# Reading a nanobody interface on ribosomal RNA methyltransferase H

The target was ribosomal RNA large subunit methyltransferase H from Thermodesulfobacteriales, and the binder was a nanobody (VHH).

Target sequence: MRFPVRLLLMAPGPLKFPFVSQGIDFYRVRVKPFLQFETLFPKVKATGSPEARKQKEAETLMKHIPSGSYVITLDEKGQILNSPQLSEFLGQLFTQRREIVVVAGGPDGLADKILRGADFRLSLSALTLNHEIALLVFCEALYRSLTILSGSPYHRP

Starting nanobody sequence: QVQLQESGGGLVQPGGSLRLSCAASGFTLGFYQMSWVRQAPGKGLEVVSDINHFSSSTYYADSVRGRFTISRDNAKNTLYLQMNSLKPEDTAVYYCAKLRFSDDGGLEWYRGPGTQVTVSS

Predicted structure:
């Protein structure tokens, strides 16, 4: 099953962990049969206080958010969903939206203006995750959701 | 065609109640965090209440906390605001709304035409 959807995963770059980049590539290959999956990690030179860094990151990220896209933020204060719930949500969303942007923050998190503009705020875990680990976790959760929607035997209840 | 349509406003005495509704067409409310915002005469927009996608988290402005209740019925594609113990200072146009990213890198409200609430003796 293939969805007429472009999904962009975006976060401040560059990524520092080679194993995260390798893991994202692993899931990119597996997600491509289901939808157009793209990643963008724009370089951000952010200095100063945590708030100043978040604002600079937000300025850069928001330039890349297409008007009319459905925006999901990866945010520890967001809604936690189990795998069947996330799969159902994404499956319904994919029938109605063609452009989806998933935005994660840098080490300091996402600026409030990005969170306020989000259509949906997703929390990947009750545990605090490293910001690059969160990207990898999202990729795995996305792939698992797609296998549930297609009936492929990856998810084991 | 995407539309939000508020209803349920009107004239009510202090201490009274009203229930506002927002019907969506061409727009699946269940996919979005939603807000009620209001504009009193000569004032700017004030966020009255927010509700997330699953109704698991809500926000209320201090001025309405304890008196107003936001809810949604995603099956009916409808958002609600129950307003109890109404005061004259609640007089405003009430809008069903959501924030969205604008082309200029900022935020803007997407909202319906609003419904007038007037609280007066």
């Amino acid at each position: 099953m293939r969805f007429p959807v472009r999904l962009l995963l975006m976060a401040p770059g560059p990524l520092k962990f080679p194993f995260v980049s390798q893991g994202i590539d692993f899931y990119r290959v597996r997600v491509k049969p289901f939808l157009q999956f793209e990643t963008l990690f724009p370089k951000v030179k952010a200095t100063g206080s945590p708030e100043a860094r978040k604002q600079k990151e937000a300025e850069t990220l928001m330039k890349h958010i297409p008007s009319g896209s459905y925006v999901i933020t990866l945010d520890e204060k967001g809604q936690i969903l189990n795998s069947p719930q996330l799969s159902e949500f994404l499956g319904q969303l994919f029938t109605q939206r063609r452009e989806i942007v998933v935005v994660a923050g840098g080490p300091d998190g996402l600026a409030d203006k990005i969170l306020r503009g989000a259509d949906f705020r997703l929390s990947l875990s009750a545990l605090t995750l490293n910001h690059e680990i969160a990207l990898l976790v999202f990729c795995e959760a996305l792939y698992r959701s797609l296998t549930i929607l297609s009936g492929s035997p990856y998810h084991r209840p | 065609q995407v539309q939000l349509q508020e209803s349920g406003g009107g004239l009510v005495q202090p201490g009274g109640s009203l229930r506002l509704s927002c019907a969506a067409s061409g727009f699946t409310l269940g996919f979005y965090q939603m807000s009620w915002v209001r504009q009193a005469p000569g004032k700017g927009l004030e966020v009255v209440s927010d509700i997330n996608h699953f109704s698991s988290s809500t926000y209320y402005a201090d001025s309405v906390r304890g008196r107003f209740t936001i809810s949604r019925d995603n099956a009916k594609n409808t958002l609600y605001l129950q307003m109890n113990s109404l005061k004259p200072e609640d007089t405003a146009v009430y809008y069903c709304a959501k924030l969205r990213f604008s082309d200029d890198g900022g935020l803007e409200w997407y909202r319906g035409p609003g419904t007038q609430v007037t609280v007066s003796s």

The site on the target spanned helices, strands and loops. It offered aromatic and aliphatic surface around Y70, L81, F89, L93 and F120, and another nonpolar patch at M62, I65, V71, I114 and G117. Polar and charged residues, including Q79, R97, R116 and D119, lay among them.

Residues are numbered sequentially along each chain, without an antibody numbering scheme. All structures and binding outcomes described here were estimated by computation, and none was measured. Each mutant was made from the template, meaning the best design up to that point, which at first was the starting nanobody.

## 1. F31->L + Y32->E + F101->V

The predicted binding outlook for F31->L + Y32->E + F101->V was strongly negative. In CDR1, F31 had rested against target Y70, F89, Q92, L93 and Q96, while Y32 had touched target Y70 and D119 and hydrogen-bonded to R97. In CDR3, F101 had covered the nonpolar patch around target M62. With all three rings gone, the mutant could not be placed reliably on the target, and no single replacement could be blamed.

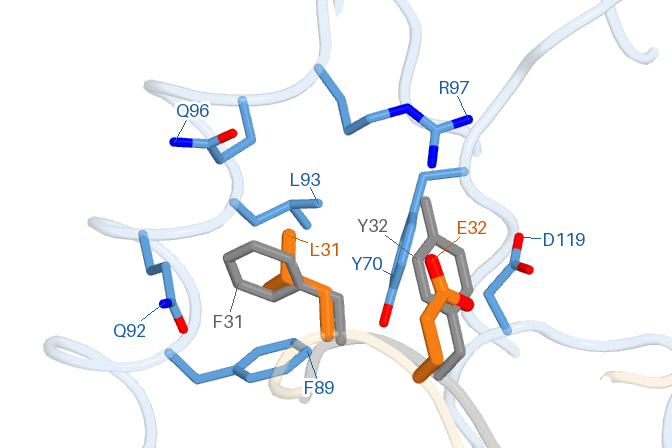
F31->L + Y32->E near target Y70, F89, R97 and D119, with old side chains in gray, new ones in orange and target residues in blue. Only one of the repeated predictions is pictured each time, with dashes for its possible hydrogen bonds; the text goes by what most predictions agree on, which may be fewer bonds.

## 2. F31->L

Built with F31->L alone, the mutant was predicted to bind neither more strongly nor more weakly than the template. Leucine reached the same target residues as phenylalanine and kept the backbone hydrogen bond to target Y70. This suggested that a sizeable nonpolar side chain could serve here without being aromatic. The template kept F31.

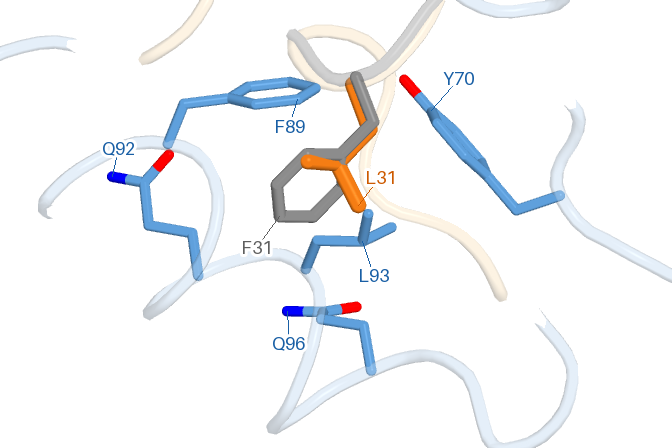
F31->L beside target Y70, F89, Q92, L93 and Q96.

## 3. F101->N

In terms of predicted binding, F101->N was a step backward. The phenylalanine had lain against target M62, I65, V71, I114 and G117, whereas asparagine only grazed G117. A short polar amide was probably a poor match for that greasy surface. The binder gained some CDR2 contacts but lost others elsewhere, including the salt bridge from its K98 to target D119. The replacement was dropped.

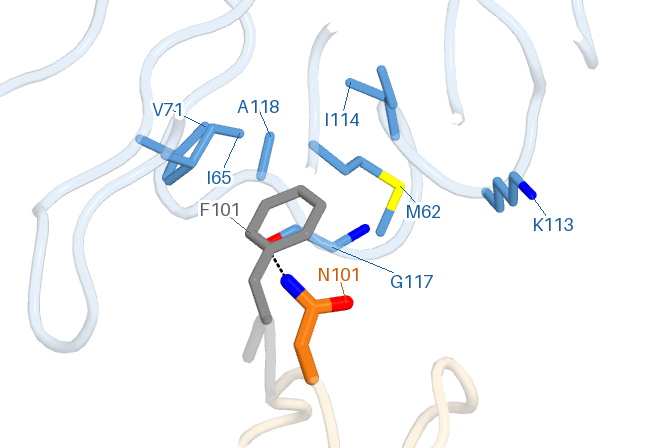
F101->N near target M62, I65, V71, I114 and G117.

## 4. Y32->T

The computed outlook for Y32->T was neutral. Threonine gave up the tyrosine's packing against target Y70 and its hydrogen bond to target R97, but stayed against target D119 and formed a hydrogen bond with it. Nearby, binder T28 and F31 lost contact with target Q96. The new polar contact may have helped offset these losses, and the template was unchanged.

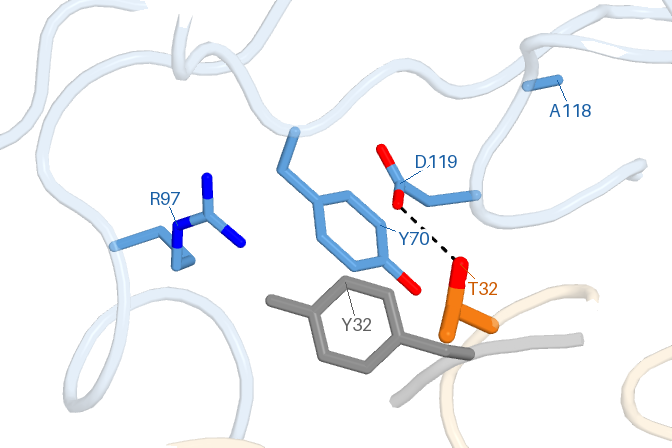
Y32->T among target Y70, R97, A118 and D119.

## 5. L99->A

The L99->A mutant was predicted to be a stronger binder than the template. At this CDR3 position, alanine touched target R116 as leucine had. The gains appeared around it: binder V47 and W109 now met R116 too, and binder Q33 settled against target A118. The smaller side chain plausibly made room for the arginine to lie closer to the nanobody, so it is worth looking at the neighbors whenever a residue's own contacts stay the same. This mutant became the template.

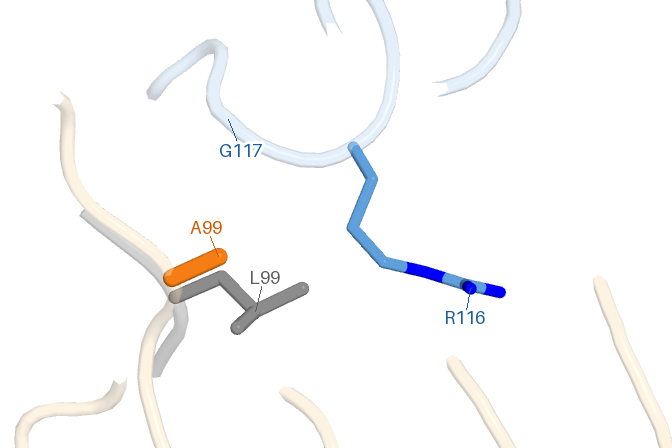
L99->A next to target R116 and G117.

## 6. D50->E + F54->W + G106->P

For modelled binding, D50->E + F54->W + G106->P was a large step backward. In CDR2, glutamate preserved the salt bridge to target R116, and tryptophan added target F89 and F120 to the Q79 and L81 contacts of the phenylalanine. In CDR3, proline lost the glycine's faint contact with target M62.

Elsewhere, binder Q33 and W109 lost contacts with target R116. A longer acid, a bulkier ring or a stiffer loop could each have disturbed the fit, but their effects were not separated. None was kept.

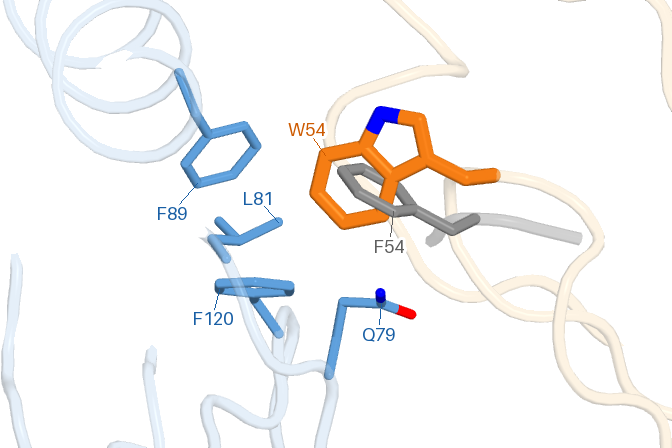
F54->W against target Q79, L81, F89 and F120.

## 7. L107->Q

L107->Q had a strongly negative predicted outlook. The CDR3 leucine had rested on target M62 and K113. Glutamine kept both contacts and added a hydrogen bond to the K113 backbone, so the contacts did not explain the result. One possibility was that removing water from the amide cost more than the new bond returned. The template retained L107.

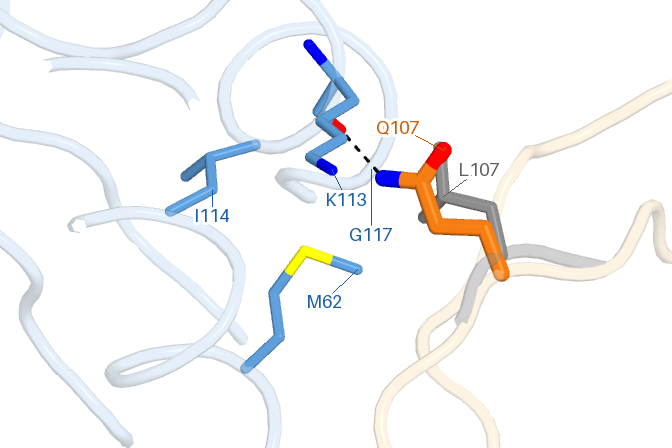
L107->Q near target M62, K113, I114 and G117.

## 8. Q33->A + F101->P + G105->D

The mutant carrying Q33->A + F101->P + G105->D was computed to be much the weaker binder. In CDR1, Q33 had hydrogen-bonded to the target backbone at L115, R116, A118 and D119, while alanine made no lasting contact. Proline at binder position 101 reached only G117 of the target's nonpolar patch. Aspartate at 105 traded a light touch on target M62 for a backbone hydrogen bond to target R116.

The nanobody shifted, and its D50 and K98 lost their salt bridges. Removing polar and nonpolar anchors together was a likely cause, though each replacement's share was unknown. The template stood.

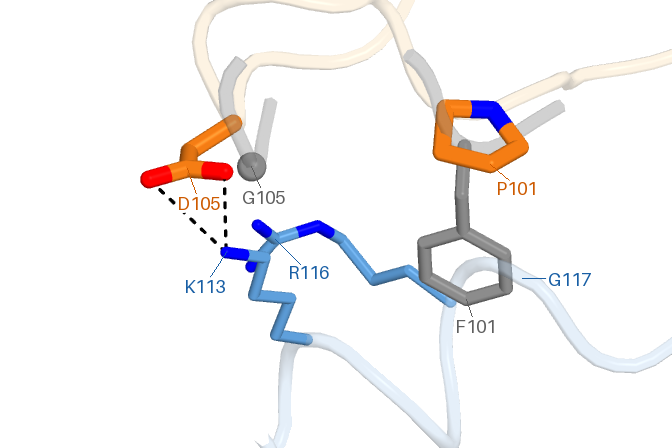
F101->P + G105->D near target K113, R116 and G117, with the old binder laid onto the new pose.

## 9. F31->L

On the template containing A99, F31->L was neither a gain nor a loss in predicted binding. Leucine kept the backbone hydrogen bond to target Y70 and packed against F89 and Q92, though this time not against Y70, L93 or Q96. That smaller footprint was apparently sufficient. F31 again stayed in place.

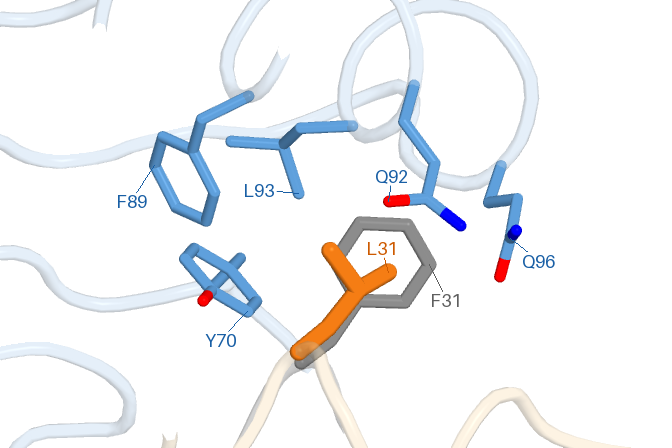
F31->L among target Y70, F89, Q92, L93 and Q96.

## 10. Y32->V + H53->Q + G105->Y

The predicted outlook for Y32->V + H53->Q + G105->Y was positive. Valine kept contact with target D119 but not with Y70 or R97. In CDR2, glutamine lost the histidine's contact with target F89, stayed against F120 and hydrogen-bonded to the D119 backbone. In CDR3, tyrosine lay against target M62 and K63, where glycine had only brushed M62.

The added surface, the new hydrogen bond or both could have accounted for the gain. All three replacements entered the template.

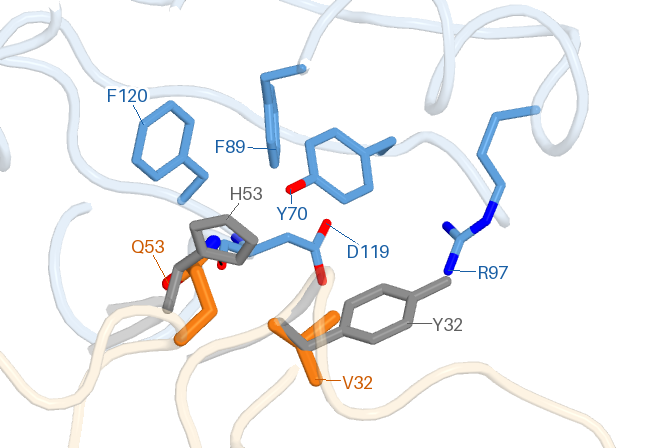
H53->Q + Y32->V near target Y70, F89, R97, D119 and F120.

## 11. F31->V

Built from the new template, the F31->V mutant was predicted to be the weaker binder. Valine held the backbone hydrogen bond and packing at target Y70 but lost F89, Q92, L93 and Q96. Leucine had reached target F89 and Q92 both times it was tried, so valine was probably too short to span the gap to that helix. It was not retained.

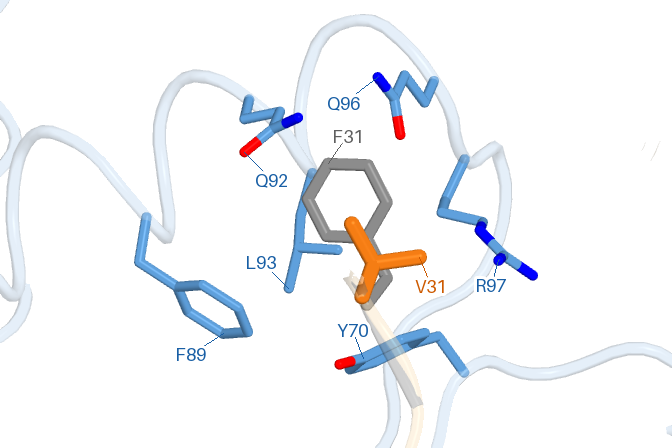
F31->V beside target Y70, F89, Q92, L93 and Q96.

## 12. F54->M

In modelled binding, F54->M was a setback. In this template the CDR2 ring touched target Q79, L81, F89 and F120, and methionine kept only Q79. Although also hydrophobic, a thin, flexible chain seemed unable to cover the surface as a broad ring did. The template kept F54.

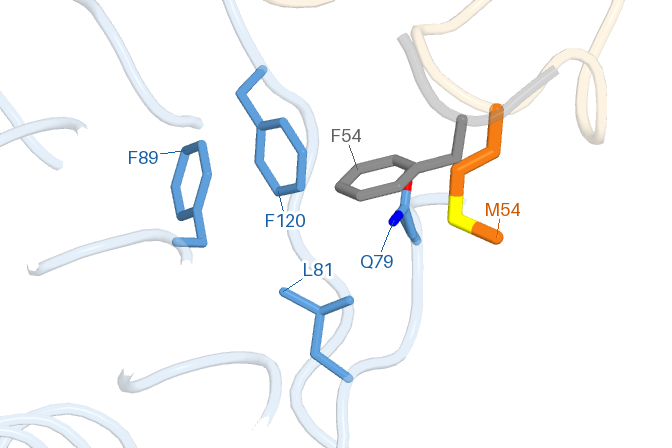
F54->M near target Q79, L81, F89 and F120.

## 13. F101->I

The expected effect of F101->I on binding was neutral. Isoleucine stayed against target M62 and G117 while losing I65, V71 and I114. Set beside the asparagine result, this suggested that nonpolar bulk reaching target M62 mattered more than covering the entire patch. With no gain, F101 remained.

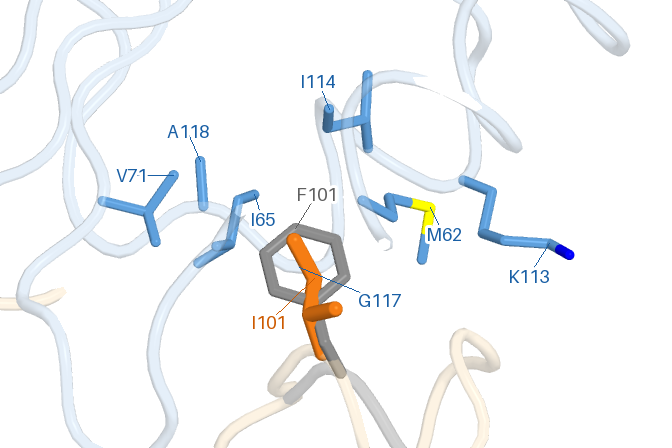
F101->I among target M62, I65, V71, I114 and G117.

## 14. V32->Y

The V32->Y mutant was predicted to bind more strongly, and it became the template. Returning tyrosine restored packing against target Y70 and the hydrogen bond to R97, alongside the D119 contact that valine had made. The gain in mutant 10 had therefore probably come from one or both of the other replacements, in spite of valine. Tyrosine and threonine each offered the target a hydrogen bond here, which may explain why valine, with no hydroxyl, fell short.

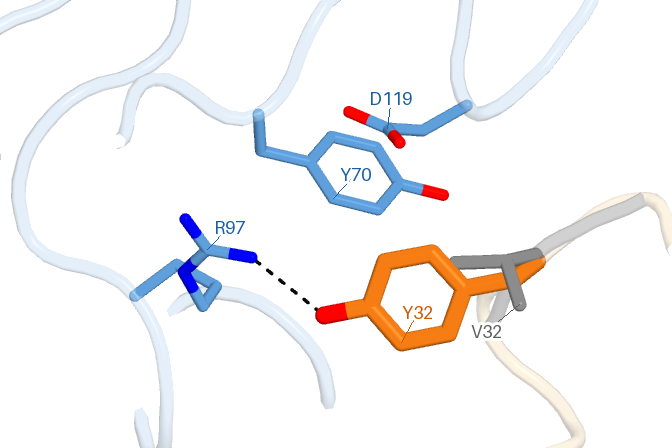
V32->Y beside target Y70, R97 and D119.

## 15. Y32->P + K98->R + L107->I

Y32->P + K98->R + L107->I was a large step backward in predicted binding. Proline lost target Y70 and R97 and scarcely reached D119. Arginine kept the CDR3 salt bridge to D119, and isoleucine touched target M62 in place of K113 and R116.

The nanobody moved, with its F31 losing target Y70 and F89 and its L29 taking up nearby contacts. Proline might have distorted CDR1, but it was not tested alone. All three replacements were discarded.

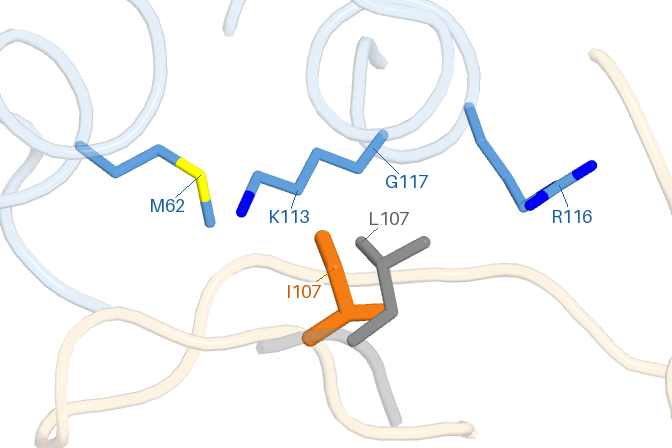
L107->I near target M62, K113, R116 and G117.

## 16. A99->I

The computed binding outlook for A99->I was negative. Isoleucine still touched target R116, but binder Q33 lost its hydrogen bonds to the target backbone at L115, A118 and D119. Both leucine and isoleucine had now ranked below alanine, consistent with bulk here holding this stretch of the target away from the binder. A99 stayed.

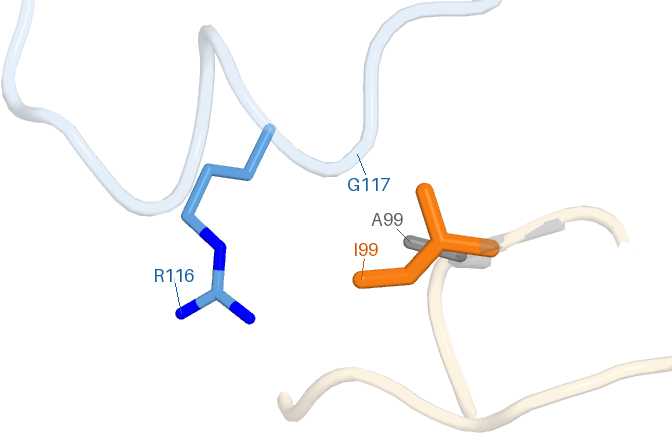
A99->I next to target R116 and G117.

## 17. F101->H

The F101->H mutant was predicted to be a far weaker binder and was not kept. Phenylalanine had covered target M62, V71, I114, G117 and A118, but with histidine no dependable arrangement of the complex emerged, leaving no new contacts to interpret. Since isoleucine had been tolerated and asparagine had not, the polarity of histidine's ring was a reasonable suspect.

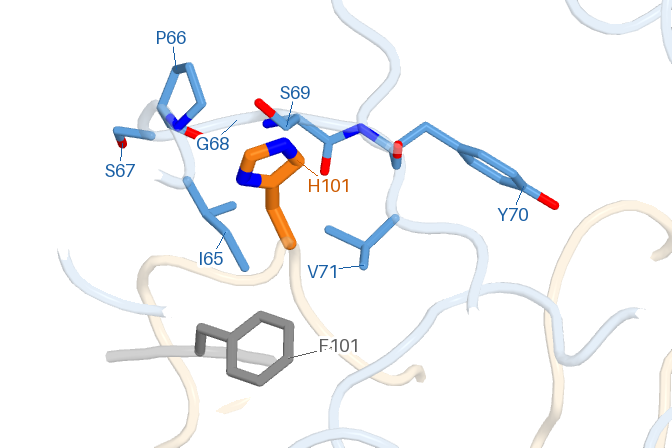
F101->H near target I65, S67, Y70 and V71, with the mutant laid onto the earlier design's pose.

## What the target wanted from a binder

The best design was mutant 14, which differed from the start by L99->A + H53->Q + G105->Y. Its predicted binding ranked far above that of the starting nanobody, and its interface was modelled with confidence.

Final nanobody sequence: QVQLQESGGGLVQPGGSLRLSCAASGFTLGFYQMSWVRQAPGKGLEVVSDINQFSSSTYYADSVRGRFTISRDNAKNTLYLQMNSLKPEDTAVYYCAKARFSDDYGLEWYRGPGTQVTVSS

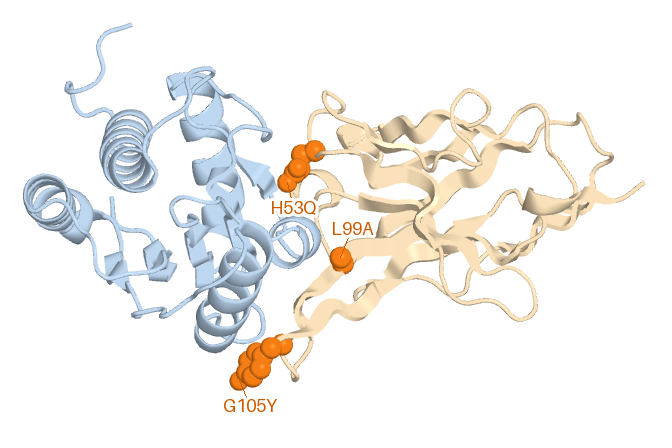
The whole final complex, with the target in pale blue, the binder in pale orange and the side chains that differ from the start as orange spheres.

The predictions favored substantial nonpolar side chains at binder positions 31, 54 and 101: phenylalanine or leucine at 31 to reach target F89 and Q92, phenylalanine at 54 against target L81 and F120, and phenylalanine or isoleucine at 101 over target M62 and G117. They also preferred leucine to glutamine at 107.

Along target residues 115 to 119, the favored design combined close fit with polar contacts. A small alanine at binder position 99 appeared to leave room for binder Q33 to bond to the target backbone, while binder D50 and K98 paired with target R116 and D119, though these three polar residues were never replaced singly. Binder position 32 did best with a hydrogen-bonding side chain, and Q53 and Y105 were favored as a pair.

The predictions argued against polar side chains at binder positions 101 and 107, bulk at 99, valine at 31 or 32, and methionine at 54. Every mutant that introduced proline into a binding loop also ranked far worse, although each carried other replacements too.